Interviewer: What is the target, and where does the binder sit?

Designer: It is an MmcQ/YjbR family DNA-binding protein from Pseudomonadota. The site combines largely hydrophobic strands with loops bearing aromatic side chains, plus a few charged residues. Every structure and binding effect here is computed rather than measured.

Interviewer: The target sequence is: MTPKQIDAFCGKLPAATRTVQWEGVIVFKVGGKMFCLIAPEEHSVGRISFKSAPEHYDALSRSPGFRPAPYLARAKWVSVDDPKALSDREMKAYIKRAHAVIAAALPKKKQAELGL

The starting binder, a nanobody, is: QVQLVESGGGLVQPGGSLRLSCAASGFPMSGKNILIMGWFRQAPGQGLEAVAALLFHLDVTYYADSVKGRFTISRDNSKNTLYLQMNSLRAEDTAVYYCAADETDMDKVNLDWDYWGQGTLVTVSS

Folding the sequences together gives this model.
Amino acid sequence: MTPKQIDAFCGKLPAATRTVQWEGVIVFKVGGKMFCLIAPEEHSVGRISFKSAPEHYDALSRSPGFRPAPYLARAKWVSVDDPKALSDREMKAYIKRAHAVIAAALPKKKQAELGL
Amino acid sequence: QVQLVESGGGLVQPGGSLRLSCAASGFPMSGKNILIMGWFRQAPGQGLEAVAALLFHLDVTYYADSVKGRFTISRDNSKNTLYLQMNSLRAEDTAVYYCAADETDMDKVNLDWDYWGQGTLVTVSS
């Protein structure tokens, strides 16, 4: 998936919010918690970083075309060095699962307010 | 356990230069990542202002418009130290300068950062 396709996909997830910070970093949150980042066009590799679900992190962060996200690895984020390493369907599934895990961890009152 | 200690403040004439250092300590940071670090300042009778910041994840910088082209933020990972090089100093740069860091959010305008230093005074006066 391209950065544009990731941007569009993340924006469709339930209660997702999109901001642009740091002169071009696209930040997606659910309930105030980050789940996907898209670096500015000036970055040549690793533009896409996303939070991995706990069960996916060890395998995904070691897969060809992926790595632990710099300074986000302890939070179980991965960076995508090769966007062709996974099919579009597989990439969407990983991001959707990460979003769902973050949403389910929000306080129940906040989940209800956000329609989650 | 994370501690931020600023140094390098002092009295300088207009047009002069200073280099601020922020030594981070209290490692190991088990279960914690520092995502952003930056410099804030507070002039007498003024609110707190973000001056410069670094997003470690992407190595991207922020500068307030008032300091662009004069100030440079940098780091030395081997010394776990953040720097602010301040050139072409002006009287309006007089302030207490604070180092700050945050683990979980990259919102540079949010003043609720996790860790703060004690501050170092910079006085720009003839």

Numbering runs sequentially along each chain, without an antibody scheme. What would you expect Leu35Trp with Asp105Tyr to do to binding? The binder's Leu35, in CDR1, rests against target Leu72, and its Asp105, in CDR3, forms a salt bridge with target Lys29.

Designer: Probably weaken it greatly. No reliable pose emerges. Tyrosine gives up the charge pairing and tryptophan may be too bulky, but their effects can't be separated.

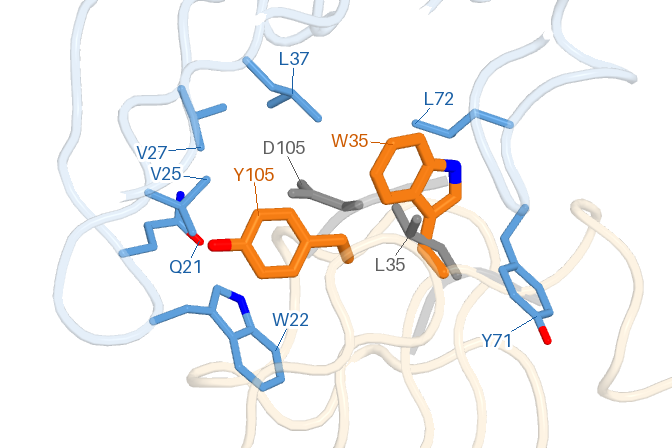
Leu35Trp and Asp105Tyr laid onto the earlier pose, with old side chains gray, new ones orange, and target residues including Trp22, Tyr71 and Leu72 blue. Throughout, dashed lines are the polar contacts of just the one model drawn; the text counts only contacts that most of the models share.

Interviewer: In CDR2, Leu55 contacts target Trp22, and Leu58 meets target Val25, Ala39 and His43. Would a Leu55Phe, Leu58Ser variant bind less well than the running best?

Designer: Yes, far less well in the prediction, and its placement is uncertain. Serine may leave a hydrophobic patch uncovered, or phenylalanine may crowd Trp22.

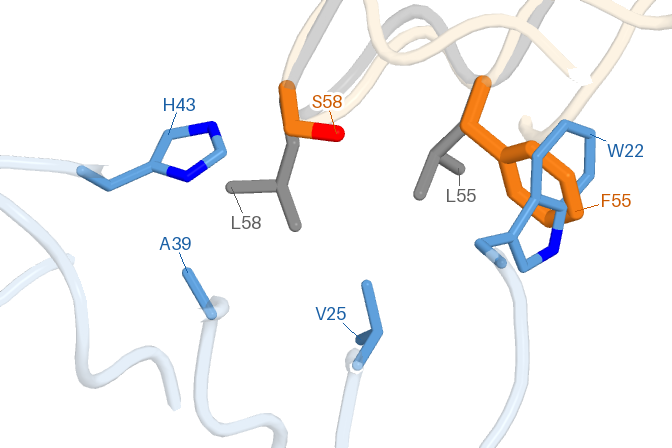
Leu58Ser and Leu55Phe laid onto the earlier pose, with target Trp22, Val25, Ala39 and His43.

Interviewer: Binder Val60 grazes target Trp22 and His43. Binder Met106 nestles among target Trp22, Val27, Met34 and Leu37, with a backbone hydrogen bond to Trp22. How does Val60Arg with Met106Gly fare?

Designer: It is predicted to fare worse, with no dependable pose. Glycine would vacate a hydrophobic pocket, though the added charge could also matter.

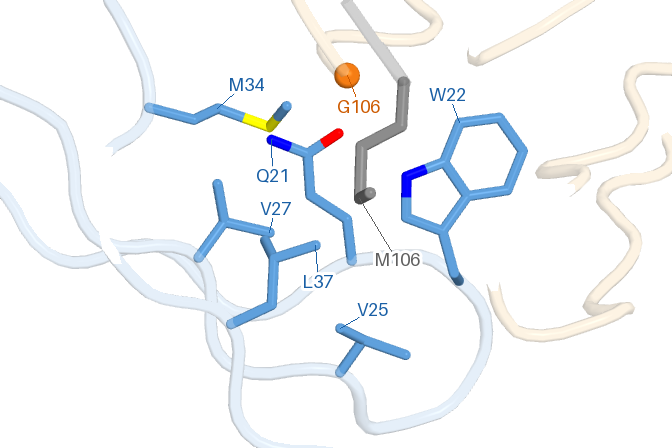
Met106Gly with target Trp22, Val27, Met34 and Leu37.

Interviewer: Binder His57 hydrogen-bonds to the target's Ser49 and Pro70 backbone and touches its Leu72. Binder Asp107 makes a backbone hydrogen bond to target Gln21. Does His57Phe with Asp107Asn tend to improve or spoil binding?

Designer: It tends to spoil predicted binding, and the new contacts are unclear. Phenylalanine cannot replace histidine's hydrogen bonds, a plausible cause, although the second change may contribute.

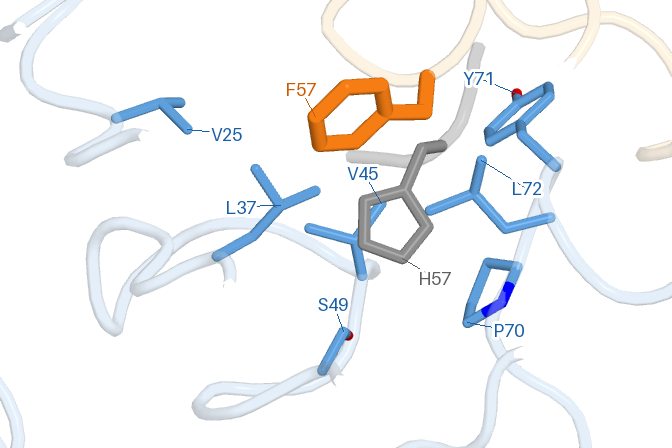
His57Phe with target Ser49, Pro70 and Leu72.

Interviewer: Return to the lightly engaged Val60 and the pocket-filling Met106. Following Val60Met and Met106Ile, how does the binder compare with the running best?

Designer: It is predicted to bind better, so both changes carry forward. Met60 lies against target Trp22, Val25, Pro40 and His43, while Ile106 keeps methionine's contacts. Binder Leu35 also gains contact with target Tyr71. Broader hydrophobic coverage probably helps, though neither change can take the credit alone.

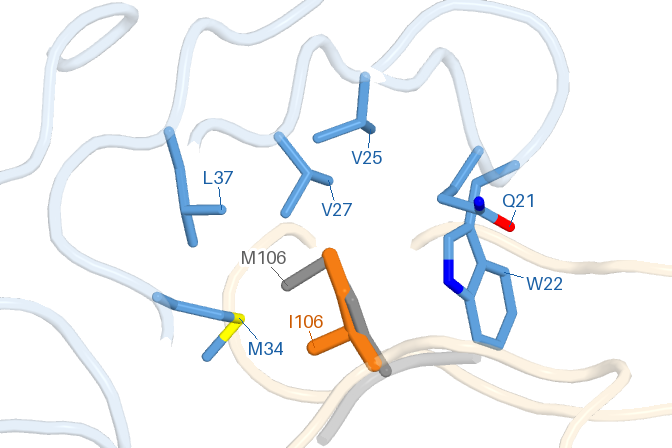
Met106Ile with target Trp22, Val27, Met34 and Leu37.

Interviewer: Next to that well-packed Met60, binder Thr61 only brushes target Trp22. Does Met60Arg with Thr61Ile weaken or strengthen the grip?

Designer: It weakens the modelled grip. Arg60 hydrogen-bonds to the target backbone at Trp22 and Glu23 and still touches Trp22 and Pro40, but loses the packing against Val25 and His43. Ile61 remains peripheral. The new polar bonds may not repay the lost packing.

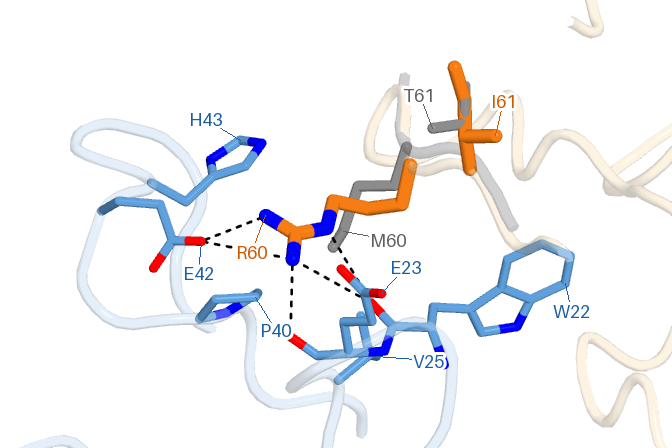
Met60Arg and Thr61Ile with target Trp22, Glu23, Val25, Pro40 and His43.

Interviewer: Binder Ile106 occupies the pocket of target Trp22, Val27, Met34 and Leu37. What would you expect from Ile106Gly alone?

Designer: Much weaker predicted binding, with no settled pose. This change isolates the position, and suggests that the pocket needs filling, as methionine or isoleucine can do. Glycine may also loosen CDR3.

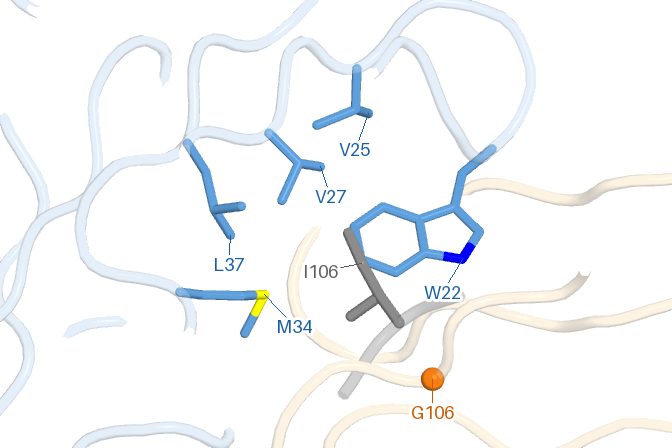
Ile106Gly with target Trp22, Val25, Val27, Met34 and Leu37.

Interviewer: Binder Leu35 now leans on target Tyr71 and Leu72. Would the Leu35Gln variant bind less well?

Designer: Yes, it is computed to bind far less well. Gln35 still touches Leu72 and hydrogen-bonds to Tyr71's backbone, but no longer packs against that tyrosine. This spot seems to prefer a nonpolar side chain, perhaps because taking an amide out of water costs more than the bond returns.

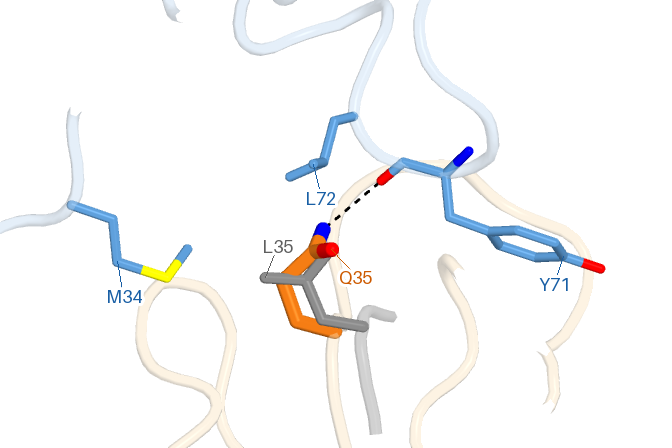
Leu35Gln with target Met34, Tyr71 and Leu72.

Interviewer: In CDR3, Thr104 skims target Met34 and Lys108 lies against target Trp22. How does Thr104Arg with Lys108Asn fare?

Designer: Far worse, by prediction, and the binder can't be placed reliably. Arginine may not fit, or asparagine may lack the hydrocarbon stretch that lysine offers the tryptophan.

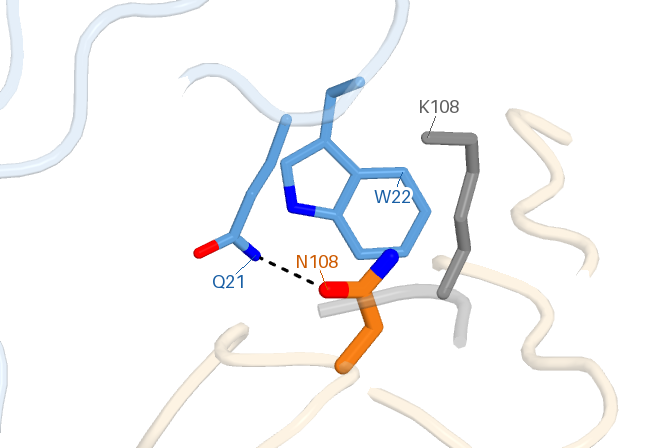
Lys108Asn with target Gln21 and Trp22.

Interviewer: Binder Ile34 scarcely reaches target Tyr71, while binder Ala53 sits against target Trp22. Does Ile34Tyr with Ala53Val improve or spoil binding?

Designer: It is expected to spoil it badly. With no trustworthy pose, I can only infer that one or both larger side chains lack room.

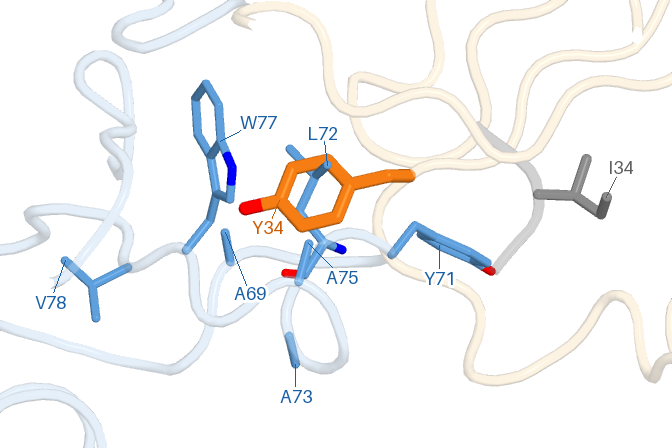
Ile34Tyr laid onto the earlier pose, with target Tyr71, Leu72 and Trp77.

Interviewer: Binder Phe56 contacts target Tyr71. Following Phe56Tyr, how does binding compare with the running best?

Designer: It is predicted to be better, and Tyr56 is kept. The ring still rests on Tyr71, so the contacts don't explain the gain. The hydroxyl might suit a partly exposed position.

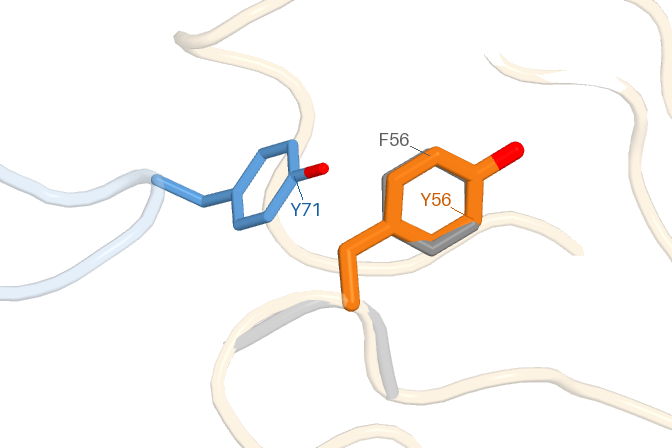
Phe56Tyr with target Tyr71.

Interviewer: Binder Met29 makes only glancing contact with target Arg74, and binder Lys108 still lies on target Trp22. Does Met29Trp with Lys108Val weaken or strengthen the grip?

Designer: It strengthens the predicted grip, and both changes join the running best. Trp29 packs against Arg74, and Val108 maintains contact with Trp22. An aromatic face suits arginine's flat, charged group, and valine suits a nonpolar ring, so either could be responsible.

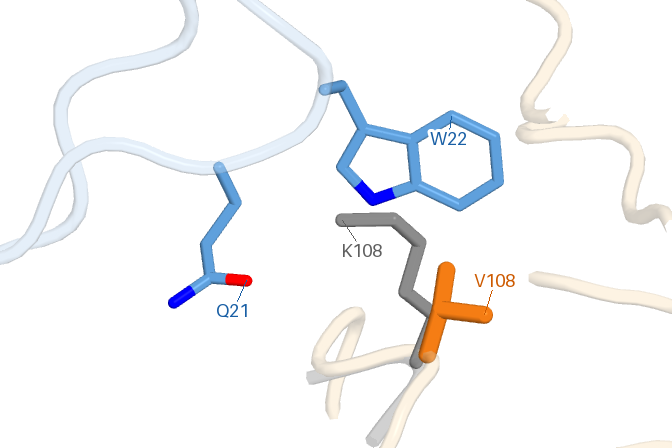
Lys108Val with target Gln21 and Trp22.

Interviewer: Binder Gly31 just brushes target Tyr71, and binder Ala53 adjoins target Trp22. What would you expect Gly31Tyr with Ala53Ile to do?

Designer: I would expect much weaker binding. The pose shifts, and neither new residue holds a steady contact with the target. Added bulk at either position may displace the binder.

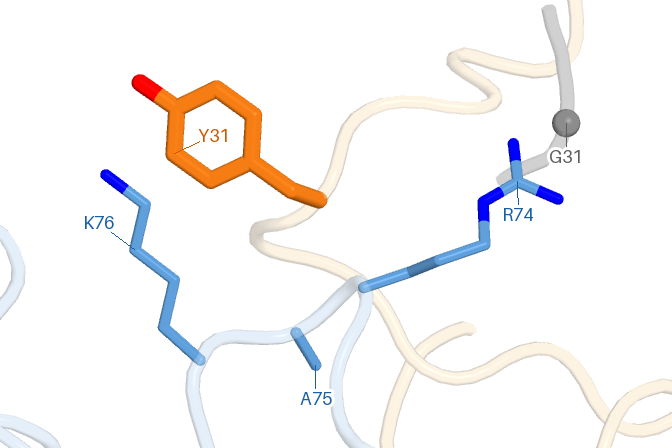
Gly31Tyr with the old binder laid onto the new pose, beside target Arg74, Ala75 and Lys76.

Interviewer: Would Ile34Met, at the binder position that hardly meets target Tyr71, bind less well?

Designer: Yes, less well in the prediction. Methionine's contact is just as faint, so the interface offers no explanation. Isoleucine may help hold CDR1 in shape.

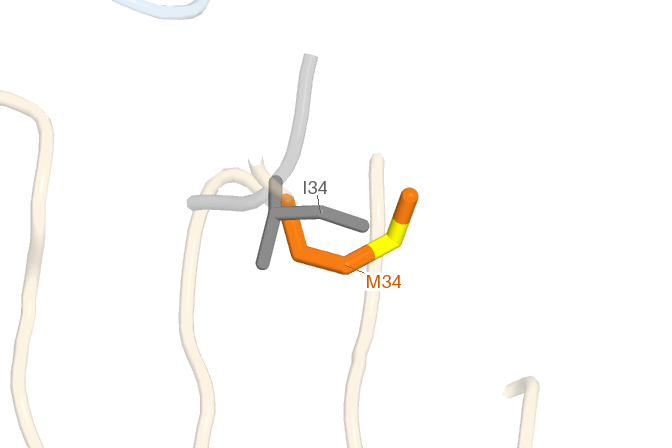
Ile34Met, with no target residue close enough to be drawn.

Interviewer: Binder Ala53 and Tyr56 touch target Trp22 and Tyr71, respectively. How does Ala53Tyr with Tyr56Phe fare?

Designer: It is predicted to fare far worse, without a credible pose. Undoing the favorable Tyr56 probably costs something. Every enlargement of Ala53 also accompanies a large loss, suggesting tight space, although each comes with another change.

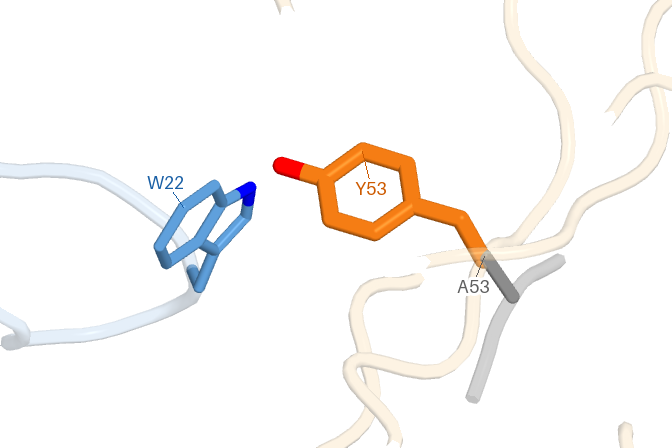
Ala53Tyr with target Trp22.

Interviewer: Binder Asn33 touches target Arg74, and binder Asp105 pairs with target Lys29. Does Asn33Gln with Asp105Gln improve or spoil binding?

Designer: It spoils computed binding severely. Gln33 still meets Arg74, but Gln105 loses the salt bridge and merely grazes target Met34. The missing charge is the likelier cause, consistent with the Asp105Tyr variant, though neither variant isolates it.

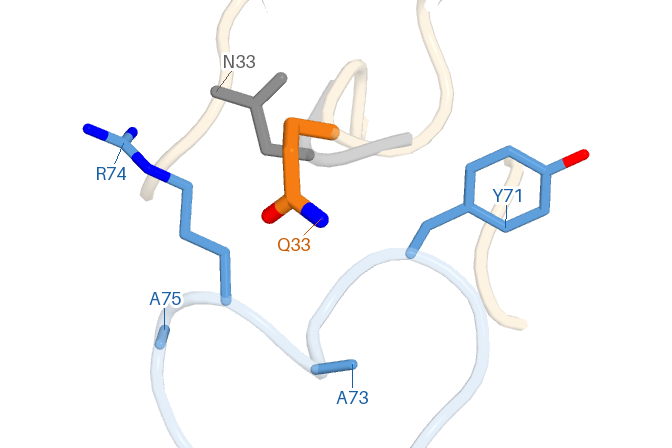
Asn33Gln with target Tyr71, Ala73, Arg74 and Ala75.

Interviewer: Which design ranks highest overall?

Designer: The one carrying Met29Trp, Phe56Tyr, Val60Met, Met106Ile and Lys108Val. It is predicted to bind far better than the start, with a confidently modelled interface.

Its sequence is: QVQLVESGGGLVQPGGSLRLSCAASGFPWSGKNILIMGWFRQAPGQGLEAVAALLYHLDMTYYADSVKGRFTISRDNSKNTLYLQMNSLRAEDTAVYYCAADETDIDVVNLDWDYWGQGTLVTVSS

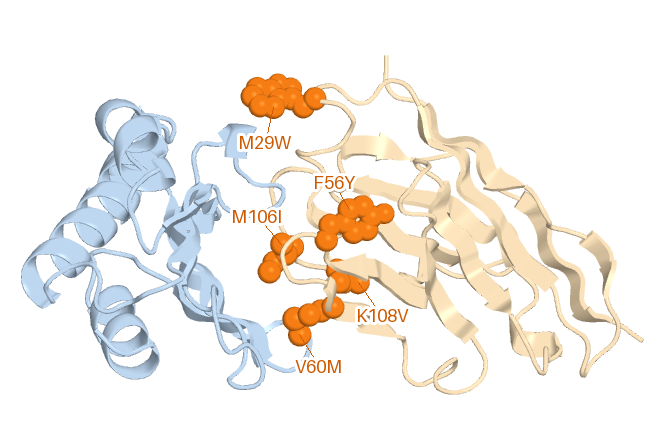
The whole final complex, with the target pale blue, the binder pale orange, and side chains that differ from the start as orange spheres.

Interviewer: So what does this target want from a binder?

Designer: The predictions favor a hydrophobic enclosure for target Trp22, built from binder Ile36, Ala53, Leu55, Met60, Tyr62, Ile106 and Val108. Within it, they favor a small residue at 53, a long nonpolar one at 60 and a pocket-filling one at 106, with Leu58 covering target Val25 and Ala39 nearby.

Around target Tyr71, Leu72 and Arg74, they favor leucine at binder position 35, tyrosine at 56 and possibly tryptophan at 29, with isoleucine retained at 34. The polar anchors to preserve appear to be His57, bonding to target Ser49 and the Pro70 backbone, and Asp105, pairing with target Lys29. Framework Lys68 and Arg75 also engage target Glu23 and Tyr71, though no variant tests them.

The predictions argue most directly against emptying position 106 or putting a polar amide at 35. Paired changes also caution against enlarging 53, placing arginine at 60 or neutralizing 105. On this surface, a new hydrogen bond seems a poor trade for lost hydrophobic packing.